Fitting a helical minibinder to a bacterial single-stranded DNA-binding protein

This site mixes exposed aromatic rings with lysines, arginines and small polar groups, spread over strands and loops. A binder must cover the greasy patches while replacing the hydrogen bonds that polar groups lose as water leaves. The target is a bacterial single-stranded DNA-binding protein, and the binder has 80 residues.

Target sequence: MNKWIGIGRLVSDAELQFTAGKGTAVAKFKIAIDDGYGEHKKTDFIPIILWGKSAENLSSYLTKGTQVAVSGKISTRSWDKQDGTKGYATEITADMYGGIKLLGGKKNKSSSPFDGGNFEEDINPVDDGDCPF

Starting binder: GSEAEDAAEFDMLIARSKDVYEAMEAAKSKAEYRAALPLAEDLIRRYEALRKRRPYNEDIALFLHLAREMREDLEYEIAN

Co-folded model of the target and the binder:
């Protein structure tokens, strides 16, 4: 059994790879996943590969900051580099059906200019007059 | 061939990979999985040849890896 499930937000817009006459073949992106609690919090950056009809249908929504739930397979690969060393990658290939679920639009645009929407808005005095919740 | 010819070959192989992947997605029987297996094997053979000509192209390496994953998934579905 090879199954990976995670929730995170895109660190940048998805990189799209097209084919002539067939539209988007692959969407490649990384998601930021917070892990741990308290003093052991850290962020992992997990590369995701999405292809097939889902890549075509979701490509315009896979933008920086979008929160997604991902279901798929984890795999590793290696290759020879020009300098004689090996490159390595660990990637998640999203499932054919339901492998990506958009969990909401851009965070913090409807509530606050701060990026801390999970506990309270960050205290940013520049835009405190609005109640952007 | 030339770099342009290899790029055109790679683009065609990506399009075929998408078609095989969508056929696996739509498959409802072992017979349909068996029909897709030789297509995945042909993709692997062609990606291997292309990688031999362009050994440091990381995108070719990625798609060869994905084609091998497709073959493994097909073999599992046929066997189980």
């Amino acid at each position: 059994m090879n199954k990976w499930i995670g929730i995170g937000r895109l660190v940048s817009d998805a990189e799209l790879q097209f084919t002539a006459g067939k539209g988007t073949a692959v969407a490649k992106f990384k998601i930021a996943i917070d892990d741990g609690y308290g003093e052991h919090k850290k962020t992992d950056f997990i590369p995701i590969i999405l292809w097939g009809k889902s890549a075509e249908n979701l490509s315009s929504y896979l933008t920086k900051g979008t929160q997604v739930a991902v279901s798929g397979k984890i795999s590793t690969r290696s290759w020879d580099k020009q300098d004689g060393t090996k490159g390595y990658a660990t990637e998640i290939t999203a499932d054919m059906y339901g492998g990506i679920k958009l969990l909401g639009g851009k965070k913090n645009k409807s509530s606050s200019p701060f990026d801390g929407g999970n506990f309270e808005e960050d205290i940013n005095p520049v835009d405190d007059g609005d109640c952007p919740f | 061939g030339s770099e342009a010819e290899d790029a055109a070959e790679f683009d065609m192989l990506i399009a075929r990979s998408k078609d095989v992947y969508e056929a696996m997605e739509a498959a409802k029987s072992k017979a349909e999985y068996r029909a897709a297996l030789p297509l995945a094997e042909d993709l692997i053979r062609r990606y291997e040849a292309l990688r031999k000509r362009r050994p440091y192209n990381e995108d070719i390496a990625l798609f060869l890896h994905l084609a091998r994953e497709m073959r493994e998934d097909l073999e599992y579905e046929i066997a189980n």

All structures and binding effects described here are computed, not measured. Each design mutates the binder and is compared with the parent sequence, the best one so far.

Q: Binder Tyr56, in a loop, rests on target Lys81 and Gln82, while in helix 3 Phe63 covers target Gln17 and Val26, and Met70 meets target Trp51. What do Y56H, F63W and M70E do?

A: The modelled interface deteriorates, and no reliable pose emerges. A bulkier ring or a charge beside the target's tryptophan could be responsible.

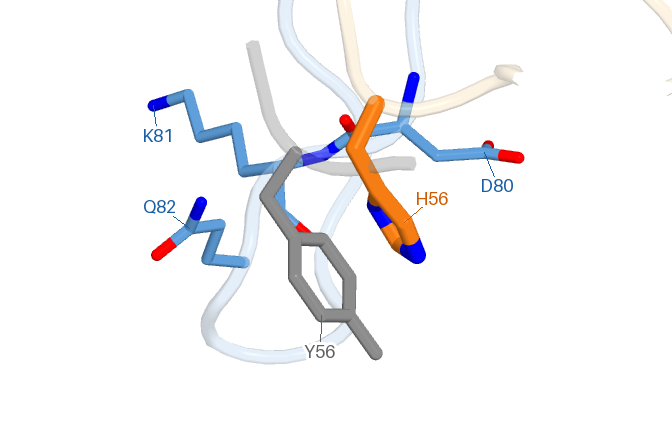
Y56H near target Asp80, Lys81 and Gln82, with the old side chain gray, the new one orange and target residues blue. Only one of the repeated predictions is pictured each time, with dashes for its possible hydrogen bonds; only those that persist from model to model count as bonds in the text.

Q: Binder Met24, in helix 1, contacts target Met96, and Leu62, in helix 3, lies against target Arg77. How do M24F and L62A fare?

A: They are strongly disfavored by the calculation, which cannot place the binder with confidence. Alanine may leave a gap along the arginine's hydrocarbon stem, though Phe24 could also contribute.

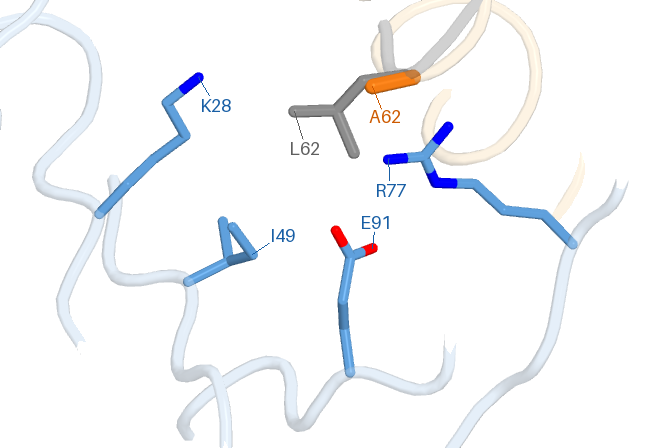
L62A, overlaid on the parent's pose, with target Lys28, Ile49, Arg77 and Glu91.

Q: What follows from F10Q, F63L and L66A? Binder Phe10 grazes target Gln17, Phe63 covers target Gln17 and Val26, and Leu66 sits on target Trp51.

A: The set is predicted to be highly deleterious, and the pose becomes uncertain. Shrinking two neighboring side chains probably removes nonpolar cover.

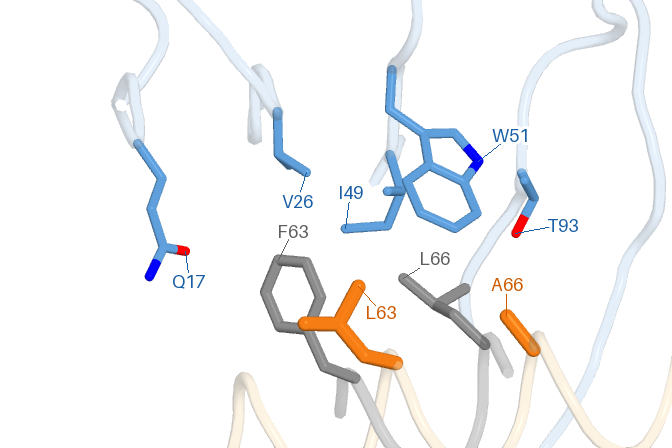
F63L and L66A, overlaid on the parent's pose, with target Gln17, Val26, Ile49, Trp51 and Thr93.

Q: Binder Phe10 skims target Gln17, and Glu58, in helix 3, lies on target Trp79 and hydrogen-bonds to it. What about F10H with E58I?

A: The modelled interface deteriorates sharply, leaving no dependable pose. Short, branched isoleucine may fit poorly against the ring, but its effect is not isolated.

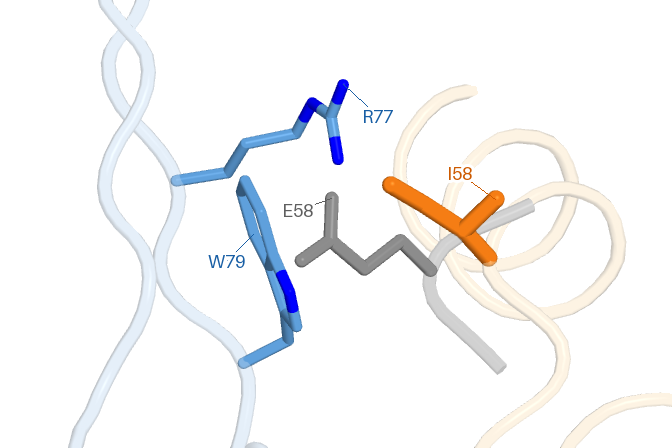
E58I with target Arg77 and Trp79.

Q: Binder His65 hydrogen-bonds to target Ser75 and leans on target Arg77, while Met70 touches target Trp51. What comes of H65Q and M70L?

A: The modelled interface improves, and this design becomes the parent sequence. Leu70 keeps the tryptophan contact, while Gln65 only brushes target Thr76 and Arg77. Binder Pro55 and Glu58 gain backbone hydrogen bonds to target Asp80 and Arg77, respectively, suggesting that the binder settles better along this strand.

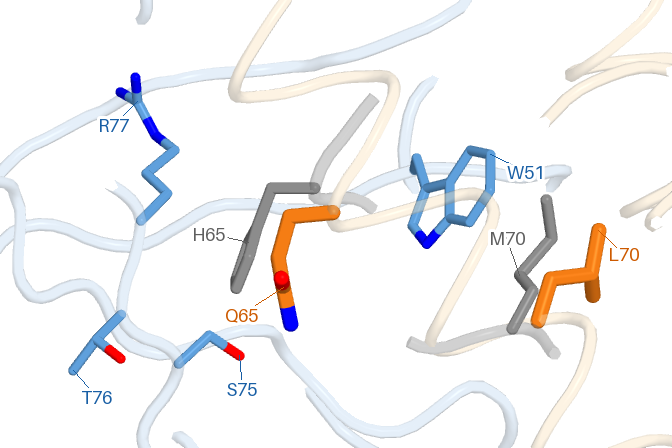
H65Q and M70L with target Trp51, Ser75, Thr76 and Arg77.

Q: Binder Glu22 lies against target Lys53, near the like charge of target Glu56, and Asp59 forms a salt bridge with target Lys28. How are E22V and D59E judged?

A: The calculation disfavors them. Val22 nearly loses the lysine, and Glu59 retains the bridge. Lost packing or a more flexible bridge may outweigh any relief of repulsion.

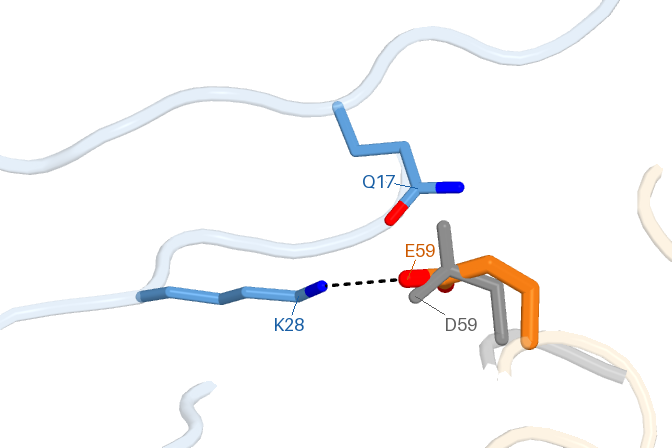
D59E with target Gln17 and Lys28.

Q: Binder Leu66 covers target Ile49 and Trp51, and Glu69 touches target Lys73 and hydrogen-bonds to target Ser75. What happens with L66S and E69A?

A: Predicted binding suffers badly, and no trustworthy pose remains. Both replacements are probably too short to reach the old partners.

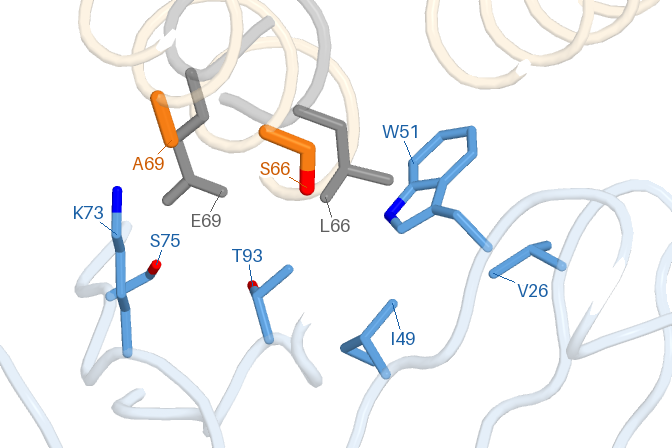
L66S and E69A with target Val26, Ile49, Trp51, Lys73, Ser75 and Thr93.

Q: Binder Ala15, in helix 1, touches target Lys22, and binder Arg51, in helix 2, hydrogen-bonds to the backbone of target Ser78. What do A15D and R51Q bring?

A: The modelled interface improves greatly, giving a new parent sequence. Asp15 hydrogen-bonds to target Thr19, Thr24 and the Lys22 backbone, and binder Asp11 gains a bond to the target's Ala20 backbone. Gln51 hardly reaches the target. A short carboxylate plausibly suits this loop's cluster of hydrogen-bond donors, although removing the arginine may also help.

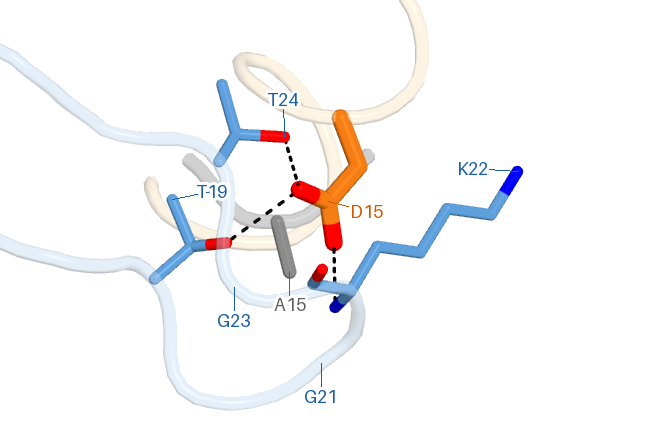
A15D with target Thr19, Gly21, Lys22, Gly23 and Thr24.

Q: Binder Asp19 pairs with target Lys22, Asn57 grazes target Trp79, and Leu62 nestles against target Ile49 and Arg77. Where do D19P, N57S and L62F lead?

A: The calculation heavily disfavors them and finds no secure pose. Proline removes a charge and may distort helix 1, while phenylalanine may crowd its site.

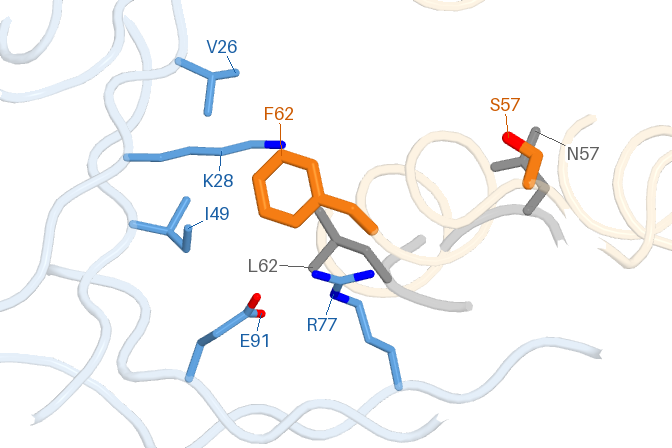
L62F and N57S with target Val26, Lys28, Ile49, Arg77 and Glu91.

Q: Binder Glu22 only just reaches target Tyr97, and Ala61 skims target Arg77, Ser78 and Trp79. What is the effect of E22D and A61V?

A: The pair is predicted to be neutral, so the parent stays. Asp22 hydrogen-bonds to Tyr97 and Val61 rests on Arg77. The lost bonds from binder Lys18 to target Glu56 and binder Pro55 to target Asp80 may cancel those gains.

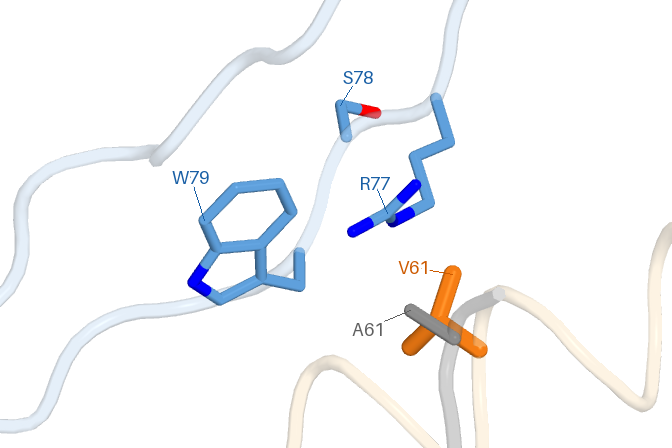
A61V with target Arg77, Ser78 and Trp79.

Q: Binder Glu22 grazes target Tyr97, and Tyr56 spans target Asp80, Lys81 and Gln82. How does E22D fare alongside Y56D?

A: The modelled interface deteriorates. Asp22 again bonds to Tyr97, and binder Lys18 again loses its salt bridge. Asp56 bonds to Gln82 and, through its backbone, to Asp80, but this may not replace the ring's broad contact.

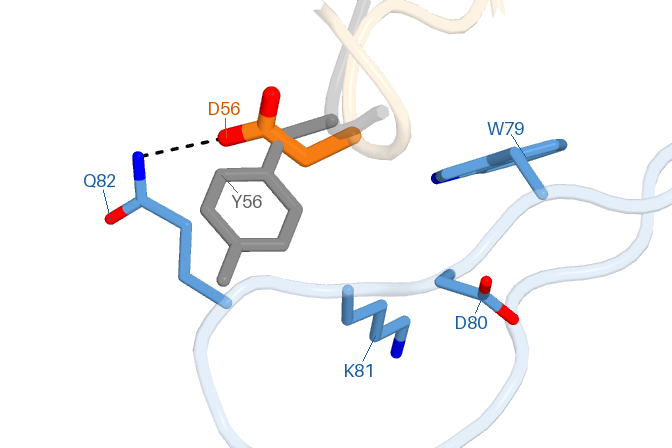
Y56D with target Trp79, Asp80, Lys81 and Gln82.

Q: What about K18E, Y56D and L66F? Binder Lys18 pairs with target Glu56 and touches target Thr24 and Trp51 through Lys53. Binder Tyr56 covers target Asp80 through Gln82, and Leu66 meets target Trp51 and Thr93.

A: They are predicted to be deleterious. Glu18 switches its salt bridge to target Lys22 and gains hydrogen bonds, but Asp56 holds only Gln82 and Phe66 only Trp51. Reduced packing may outweigh the new polar contacts.

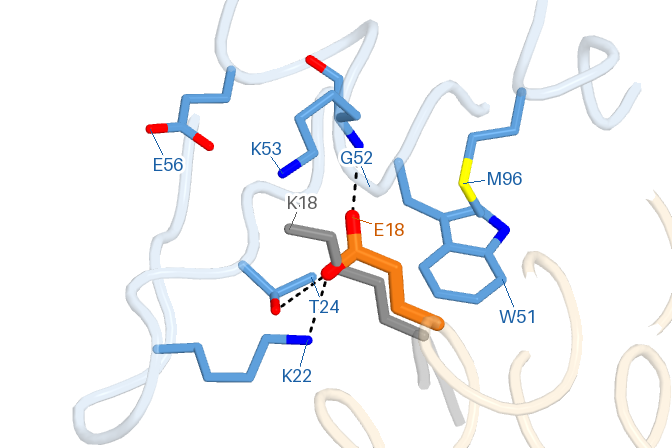
K18E with target Lys22, Thr24, Trp51, Gly52, Lys53, Glu56 and Met96.

Q: Binder Tyr21 lies across target Trp51 and Met96, and Gln65 brushes target Ser75 and Thr76. What results from Y21V and Q65I?

A: This design is disfavored by the calculation. Val21 keeps both partners and adds target Gly52, while Ile65 meets target Arg77. However, binder Asp11 loses its hold on the target loop and Ile14 leaves target Thr24, perhaps because helix 1 shifts.

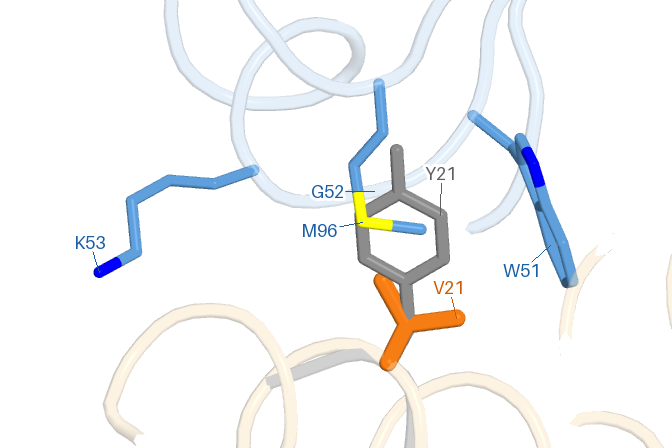
Y21V, with the old binder overlaid on the new pose, near target Trp51, Gly52, Lys53 and Met96.

Q: Binder Asp11 touches target Thr19 and bonds to the target's Ala20 backbone, while Ser17 contacts target Trp51. What do D11I and S17M change?

A: The modelled interface deteriorates severely. Ile11 merely rests on Ala20, and Met17 still meets Trp51. Binder Asp15 loses its bonds to target Thr19 and Lys22, so disruption of the loop's polar network is a likely cause.

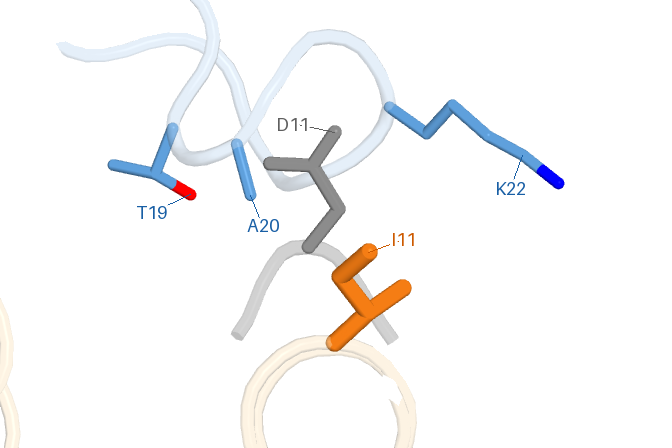
D11I with target Thr19, Ala20 and Lys22.

Q: Binder Ala23 has no lasting target contact, Ala61 skims target Arg77 through Trp79, and Leu66 sits on target Trp51 and Thr93. How do A23L, A61V and L66Q fare?

A: They are predicted to be beneficial, and all three enter the parent sequence. Gln66 both touches Trp51 and hydrogen-bonds to it, Val61 meets Arg77, and Leu23 stays clear of the target. Binder Ile14 also reaches Trp51 and Gln65 bonds to the target's Thr76 backbone, though bonds to target Ser75 and Lys73 are lost. Glutamine may suit the tryptophan by offering both a hydrocarbon stem and a partner for the ring NH, but no design tests it alone.

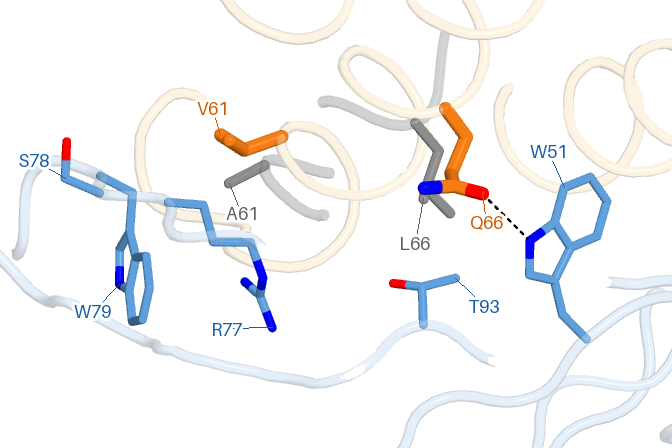
L66Q and A61V with target Trp51, Arg77, Ser78, Trp79 and Thr93.

Q: Binder Glu58 pairs with target Arg77 and lies on target Trp79, Gln66 bonds to target Trp51, and Asp73 grazes target Lys73. What follows from E58K, Q66E and D73Q?

A: The calculation is essentially indifferent, and the parent stands. Lys58 loses the salt bridge but keeps a backbone bond to Arg77 and the Trp79 contact. Glu66 retains the Trp51 bond and pairs with Lys73, while Gln73 makes no stable contact. One bridge may offset the other.

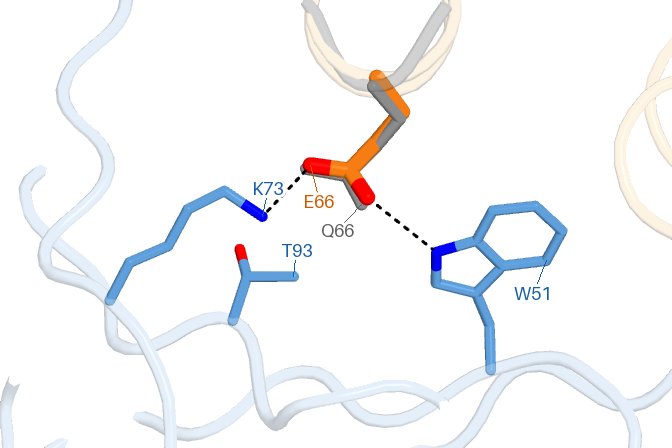
Q66E with target Trp51, Lys73 and Thr93.

Q: Binder Ile14 fits against target Thr19, Thr24 and Trp51, Leu62 against target Ile49 and Arg77, and Gln65 bonds to the target's Thr76 backbone. What do I14F, L62I and Q65R do?

A: They are strongly disfavored, with no convincing computed pose. Altered shapes may spoil the packing, and Arg65 could repel target Arg77.

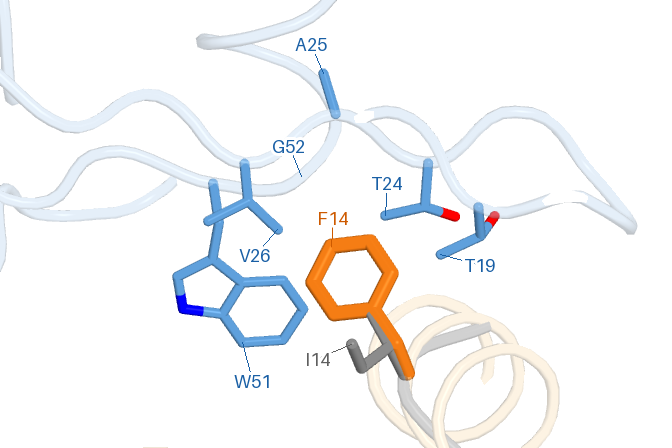
I14F, overlaid on the parent's pose, with target Thr19, Thr24, Ala25, Val26, Trp51 and Gly52.

Q: Binder Asp15 bonds to target Thr19, Thr24 and the Lys22 backbone, and Asp59 pairs with target Lys28. What comes of D15Y and D59G?

A: The modelled interface deteriorates drastically, and the pose is unresolved. Losing two carboxylates probably releases two separate anchors.

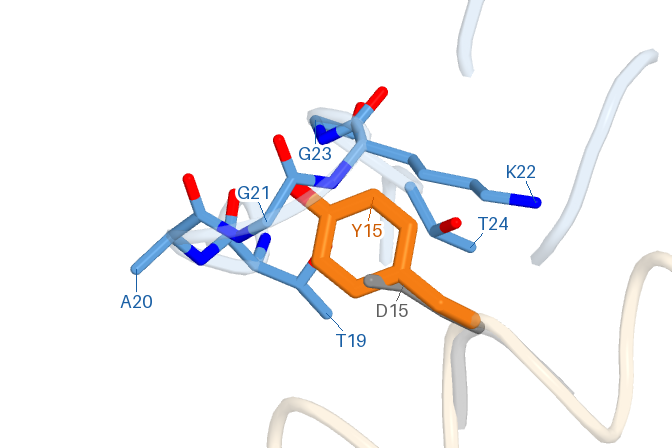
D15Y, overlaid on the parent's pose, with target Thr19 through Thr24.

The best design carries A15D, A23L, R51Q, A61V, H65Q, L66Q and M70L. Its interface is confidently modelled and is predicted to be far better than the starting one.

Final binder: GSEAEDAAEFDMLIDRSKDVYELMEAAKSKAEYRAALPLAEDLIRRYEALQKRRPYNEDIVLFLQQARELREDLEYEIAN

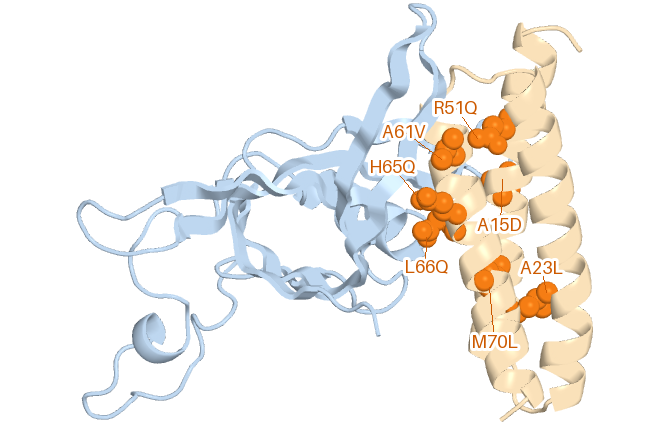
The final complex, with the target pale blue, the binder pale orange and side chains that differ from the start as orange spheres.

Because mutations come in groups, lessons about single positions are inferences. The predictions favor aspartates at binder positions 11, 15 and 19 facing the target's Thr19 to Thr24 loop, and another at 59 facing target Lys28. Around target Trp51 they favor packing from binder Ile14, Tyr21 and Phe63, with glutamine or glutamate at 66 to accept a hydrogen bond. Along the target's Thr76 to Gln82 stretch they favor binder Tyr56, a long side chain of either charge at 58, Leu62 and Gln65.

They disfavor designs that replace the aspartates at 11 or 15 with bulky groups, reshape Leu62, shorten position 66, trade away the ring at 56 or put proline in helix 1. Extra hydrogen bonds appear to offer little when they cost packing elsewhere.